The target is a C4-type zinc ribbon domain-containing protein from candidate-phyla bacteria, or possibly one domain of it: MNNQLQILIQLSDLDTQLEELKNERIKNKEESLGFKVQAKETEIKKFRDSLRKRISSEMLNQYDRILKRYKMRAVAQVNDGVCYGCFMALPTSYVSELDRNNKIITCPNCGRILFWIE

The starting binder is a 119-residue nanobody: QVQLVESGGGLVQPGGSLRLSCAASGRSSSSYEDNWVRQPPGKGLEWVSGIGNYDGSTTYADSVEGRFTIIRDNDKKMVYLQMTSLKTEDTAVYYCARTELRGGGKTYEGQGTQVTVSS

The site includes an acidic helical stretch of the target (Asp13, Glu19, Glu20), a largely basic segment from Arg69 to Arg73 that contains Met72, and a loop bearing Tyr84 and Phe87. Numbering is sequential along each chain and follows no antibody scheme. All structures and outcomes here are computed, not measured. Each mutant is made from, and compared with, the best design so far, called the incumbent.

Is Y54F, in the binder's CDR2, worth making?

Result: Probably, yes; a gain in binding is predicted. Tyr54 touches target Met72 and makes a backbone hydrogen bond with Asn23. Phe54 lacks that bond but lies against target Glu19, Glu20, Asn23 and Met72, while binder Leu101 loses touch with Met72. Removing the hydroxyl may let the ring settle more comfortably. This mutant becomes the incumbent.

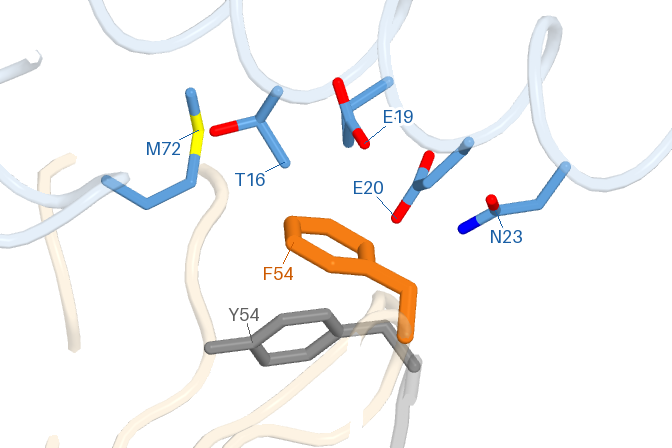
Y54F, with the old side chain gray, the new one orange, and target Thr16, Glu19, Glu20, Asn23 and Met72 blue. Dashes in these pictures mark polar contacts in a single prediction; the discussion ignores those that don't recur across predictions.

True or false: R102G, just past CDR3, would boost the binder's affinity.

Result: False; predicted affinity drops sharply. Arg102 rests against target Asp13 and Gln17 and forms a salt bridge with Glu20. With glycine there, the binder cannot be placed reliably, which suggests that a long, positive side chain anchors it to the acidic helix. Arg102 stays.

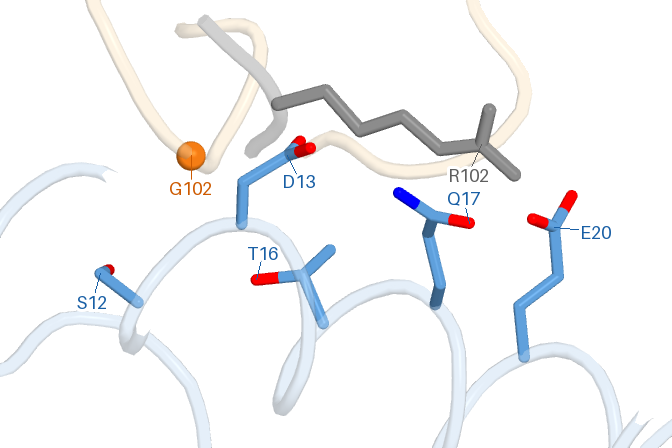
R102G beside target Asp13, Gln17 and Glu20.

What happens to binding when the binder carries L101E in CDR3?

Result: Binding is predicted to deteriorate greatly. Leu101 lies against target Thr16 and Arg73. Glu101 touches Met72 and forms a salt bridge with Arg73, but binder Glu33 stops packing against that arginine. The new charge pair apparently cannot repay the cost of putting a carboxylate where a hydrophobic side chain sits. Leu101 is kept.

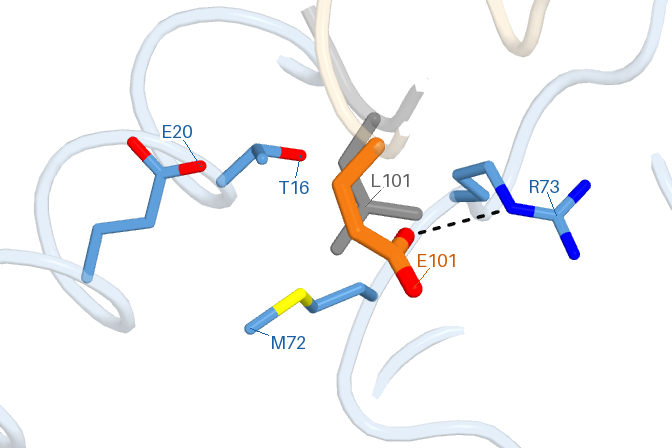
L101E with target Thr16, Met72 and Arg73.

Is it worth giving the binder S31R in CDR1 together with G104R in the framework?

Result: Probably not; binding is predicted to fall steeply. Ser31 sits against target Glu20, with both side-chain and backbone hydrogen bonds, while Gly104 only grazes target Ile9, Val75, Gln77 and Phe115. The mutant has no dependable bound arrangement. Arginine may be too bulky to replace the serine, but the two mutations are not separated. Neither is kept.

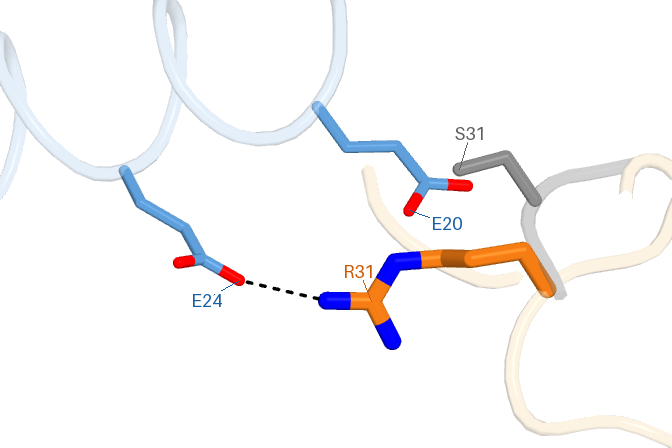
S31R near target Glu20 and Glu24.

True or false: the framework mutation G103R would raise the binder's affinity.

Result: False; predicted affinity stays about level. Glycine and arginine both make a backbone hydrogen bond with target Asp13, and the added charge finds no salt bridge. Elsewhere, binder Trp47 gains contact with target Tyr70 and Cys86, and binder Thr59 with Tyr70. Binder Glu33 loses its packing against target Arg73, and binder Glu109 its hydrogen bond to target Tyr84. These changes may cancel, and the incumbent stands.

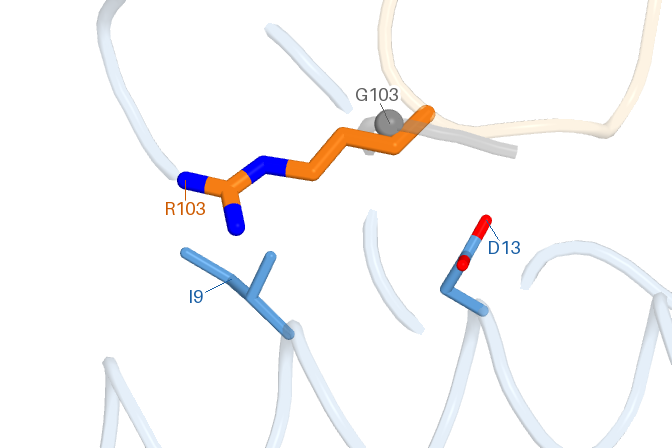
G103R next to target Ile9 and Asp13.

How does binding respond when the binder carries F54S?

Result: Binding is expected to stay about level. Phe54 contacts target Glu19, Glu20, Asn23 and Met72, whereas Ser54 merely brushes Glu19. Binder Leu101 gains a backbone hydrogen bond with target Thr16, which may compensate, though the contacts do not fully explain why losing the ring costs so little. Phe54 remains.

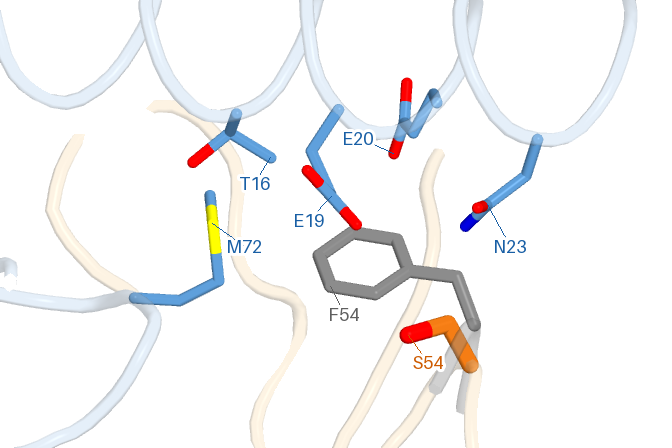
F54S among target Glu19, Glu20, Asn23 and Met72.

Would F54K plus the framework mutation G105T be worthwhile for the binder?

Result: Probably not; weaker binding is predicted. Lys54 gives up the ring's contacts and finds no lasting partner, despite the target's nearby glutamates. Thr105 rests on target Val75, where Gly105 only skims Gln77. Binder Leu101 and Arg102 gain contacts, but Ser31 loses its backbone hydrogen bond with target Glu20. Since serine is tolerated at 54, ring loss alone is an unlikely explanation, and neither mutation can be singled out. Both are dropped.

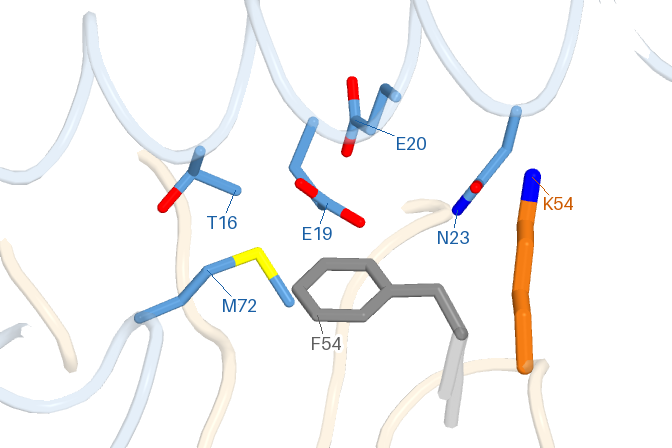
F54K with target Glu19, Glu20, Asn23 and Met72.

True or false: G104K would strengthen the binder's hold on the target.

Result: True; predicted affinity goes up. Gly104 hardly reaches the target, but Lys104 lies against its Ile9 and Phe115, plausibly through the hydrocarbon part of the side chain. Binder Leu101 gains a backbone hydrogen bond with target Thr16, and binder Arg102 adds a salt bridge to target Asp13 and packing against Glu20. In this pose, the benefit may come as much from those neighbors as from the lysine. G104K joins the incumbent.

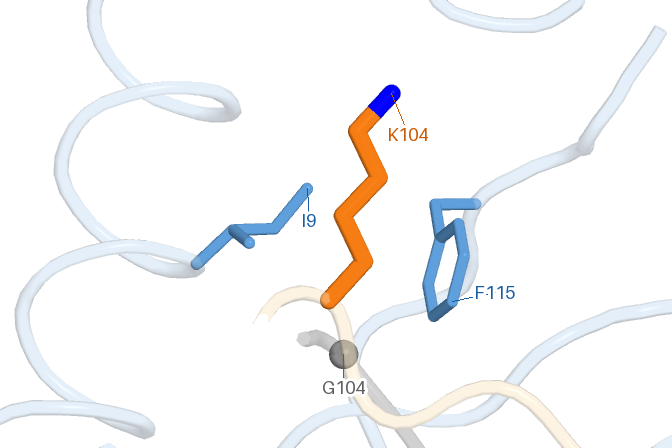
G104K beside target Ile9 and Phe115.

What happens to binding when the binder's CDR2 carries both G52I and D55N?

Result: Binding is predicted to improve. Gly52 has no stable contact, whereas Ile52 meets target Met72, a natural hydrophobic pairing. Asn55 gives up the salt bridge of Asp55 with target Lys71 and only grazes Glu19 and Asn23.

The binder also shifts. Its Trp47 gains target Tyr70 and Cys86, and its Phe54 gains a backbone hydrogen bond with target Asn23. Binder Leu101 and Gly103 lose their backbone hydrogen bonds, and Lys104 leaves target Phe115. The credit cannot be divided between the mutations, and both are carried forward.

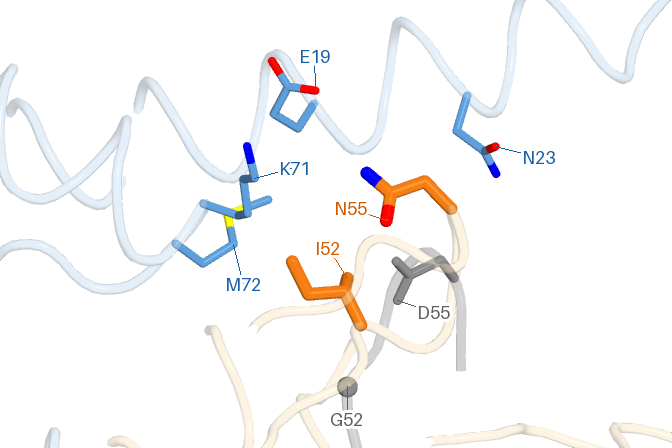
G52I and D55N with target Glu19, Asn23, Lys71 and Met72.

Are S31L and F54Y worth making together in the binder?

Result: Probably not; a large loss of binding is predicted. Leu31 still touches target Glu20 but cannot supply the hydrogen bond of Ser31. Tyr54 keeps target Glu19 and Asn23 but loses Glu20, Met72 and the backbone bond with Asn23. Both may contribute, since leucine puts a greasy group beside a carboxylate and tyrosine already trails phenylalanine in the starting design. Neither is adopted.

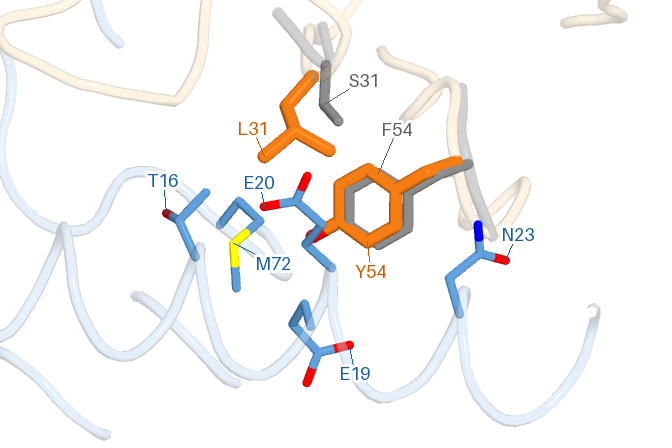
S31L and F54Y near target Glu19, Glu20, Asn23 and Met72.

True or false: I52D would boost the binder's affinity.

Result: False; predicted affinity plunges. Ile52 leans on target Met72, and with aspartate in its place no trustworthy complex emerges. A charged group that prefers water is probably a poor neighbor for the nonpolar methionine. Ile52 stays.

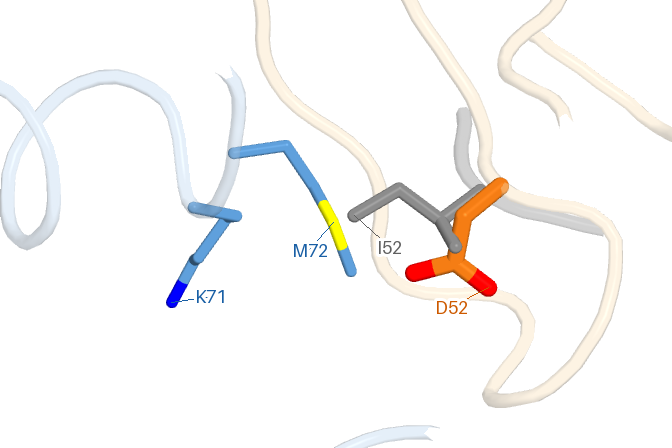
I52D beside target Lys71 and Met72.

What becomes of binding when the binder reverts through K104G?

Result: Binding is expected to stay about level. In the shifted pose, Lys104 only brushes target Gln77, and Gly104 is similarly remote from Gln77 and Phe115. The lysine's earlier advantage therefore seems tied to the earlier pose. The incumbent retains Lys104.

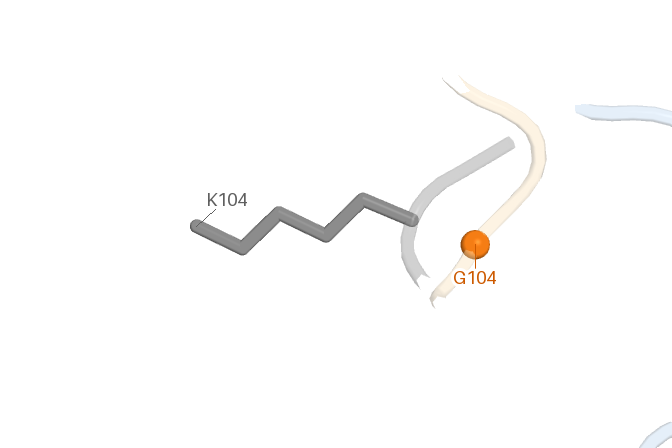
K104G, with no target residue close enough to be drawn.

Is T59D, in the binder's CDR2, worth making?

Result: Probably not; binding is predicted to fall. Thr59 lies against target Tyr70 and Lys71, but Asp59 holds no steady contact, even beside this basic segment. Binder Trp47 loses target Tyr70, and target Arg69 loses its backbone hydrogen bond with binder Tyr60 and its salt bridge with binder Asp62. Hydrogen bonds regained by binder Gly103 and Glu109 apparently do not make up for this loosened edge. Thr59 is kept.

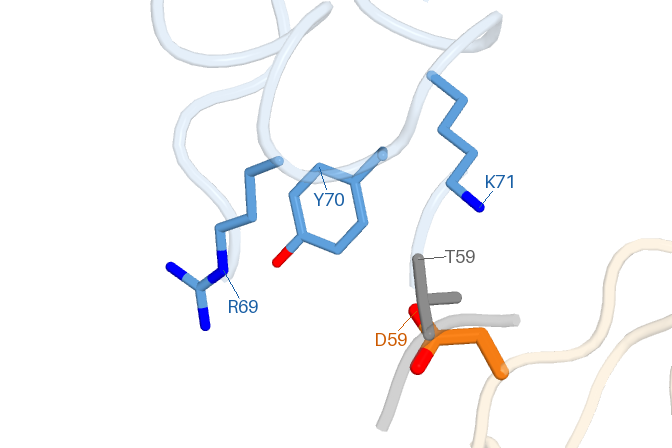
T59D with target Arg69, Tyr70 and Lys71.

True or false: F54E would increase the binder's affinity.

Result: False; predicted affinity goes down. Glu54 keeps the backbone bond with target Asn23 and adds a side-chain one, but loses the ring's contacts with Glu19 and Met72 and brings its charge close to Glu20. Binder Asn55 gains a hydrogen bond to target Glu19, while binder Trp47 leaves target Phe87. Repulsion between like charges plausibly outweighs the new bonds. The incumbent is unchanged.

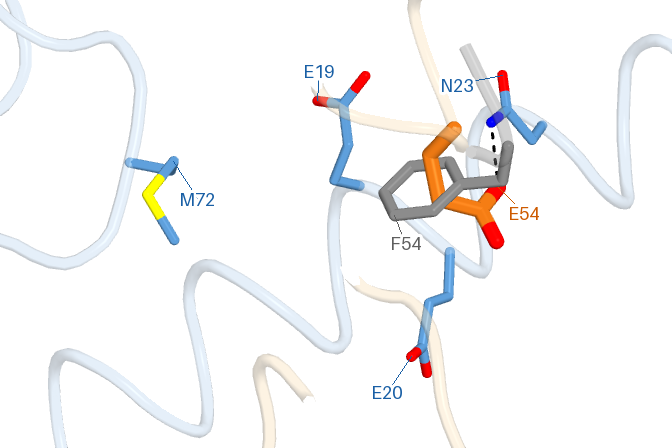
F54E among target Glu19, Glu20, Asn23 and Met72.

What happens to binding when the binder carries I52F?

Result: Binding is predicted to hold about level. Like isoleucine, Phe52 rests on target Met72, and it also reaches Lys71, while binder Leu101 picks up target Thr16. The position seems to accept either hydrophobic shape without rewarding extra bulk. Ile52 remains.

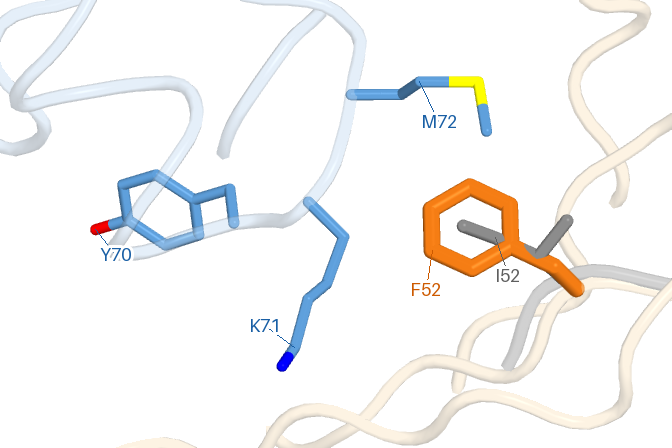
I52F next to target Tyr70, Lys71 and Met72.

Would F54W be worth it for the binder?

Result: Probably not; binding is predicted to fall a long way. Trp54 still touches target Glu19, Asn23 and Met72, but lacks the contact with Glu20 and the backbone bond with Asn23 that Phe54 makes. Because the much smaller serine is tolerated in an earlier incumbent, awkward bulk is a likelier cause than lost contact alone. Phe54 stays.

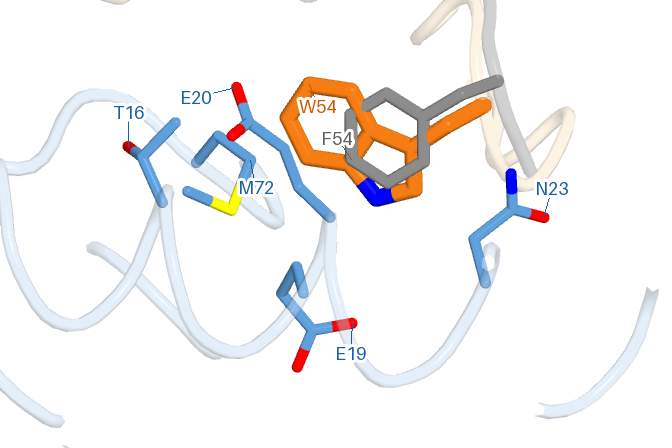
F54W with target Glu19, Glu20, Asn23 and Met72.

The best design overall carries G52I, Y54F, D55N and G104K. It is predicted to bind far better than the starting nanobody, and its interface is modelled with confidence.

Final binder: QVQLVESGGGLVQPGGSLRLSCAASGRSSSSYEDNWVRQPPGKGLEWVSGIINFNGSTTYADSVEGRFTIIRDNDKKMVYLQMTSLKTEDTAVYYCARTELRGKGKTYEGQGTQVTVSS

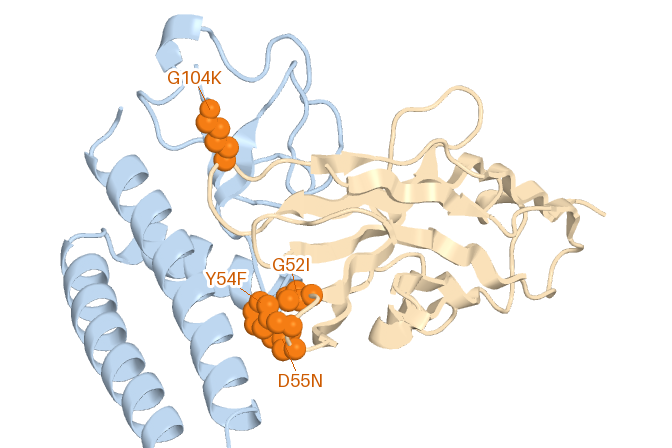
The final complex, with the target pale blue, the binder pale orange and the side chains that differ from the start as orange spheres.

What does this target want from a binder?

Along the target's acidic helix, the predictions favor binder Arg102, paired with target Asp13 and Glu20, and probably a small hydrogen-bonding residue such as serine at binder position 31. At binder position 54 they favor phenylalanine, with serine about level where tried. Facing target Met72 and Arg73, they favor hydrophobic side chains: isoleucine or phenylalanine at binder position 52, and leucine at 101. Binder Thr59 suits target Tyr70 and Lys71, while position 104 matters little in the final pose.

The modelled interface also rests on positions that no mutant tests. Binder Asn35, Val37, Trp47 and Ala97 surround target Phe87, and binder Glu33 and Asp62 form salt bridges with target Arg73 and Arg69, respectively.

The predictions argue against reducing binder Arg102 to glycine, against tyrosine or tryptophan at 54, and against acidic side chains at 52, 54, 59 or 101, even where a positive target residue lies close by.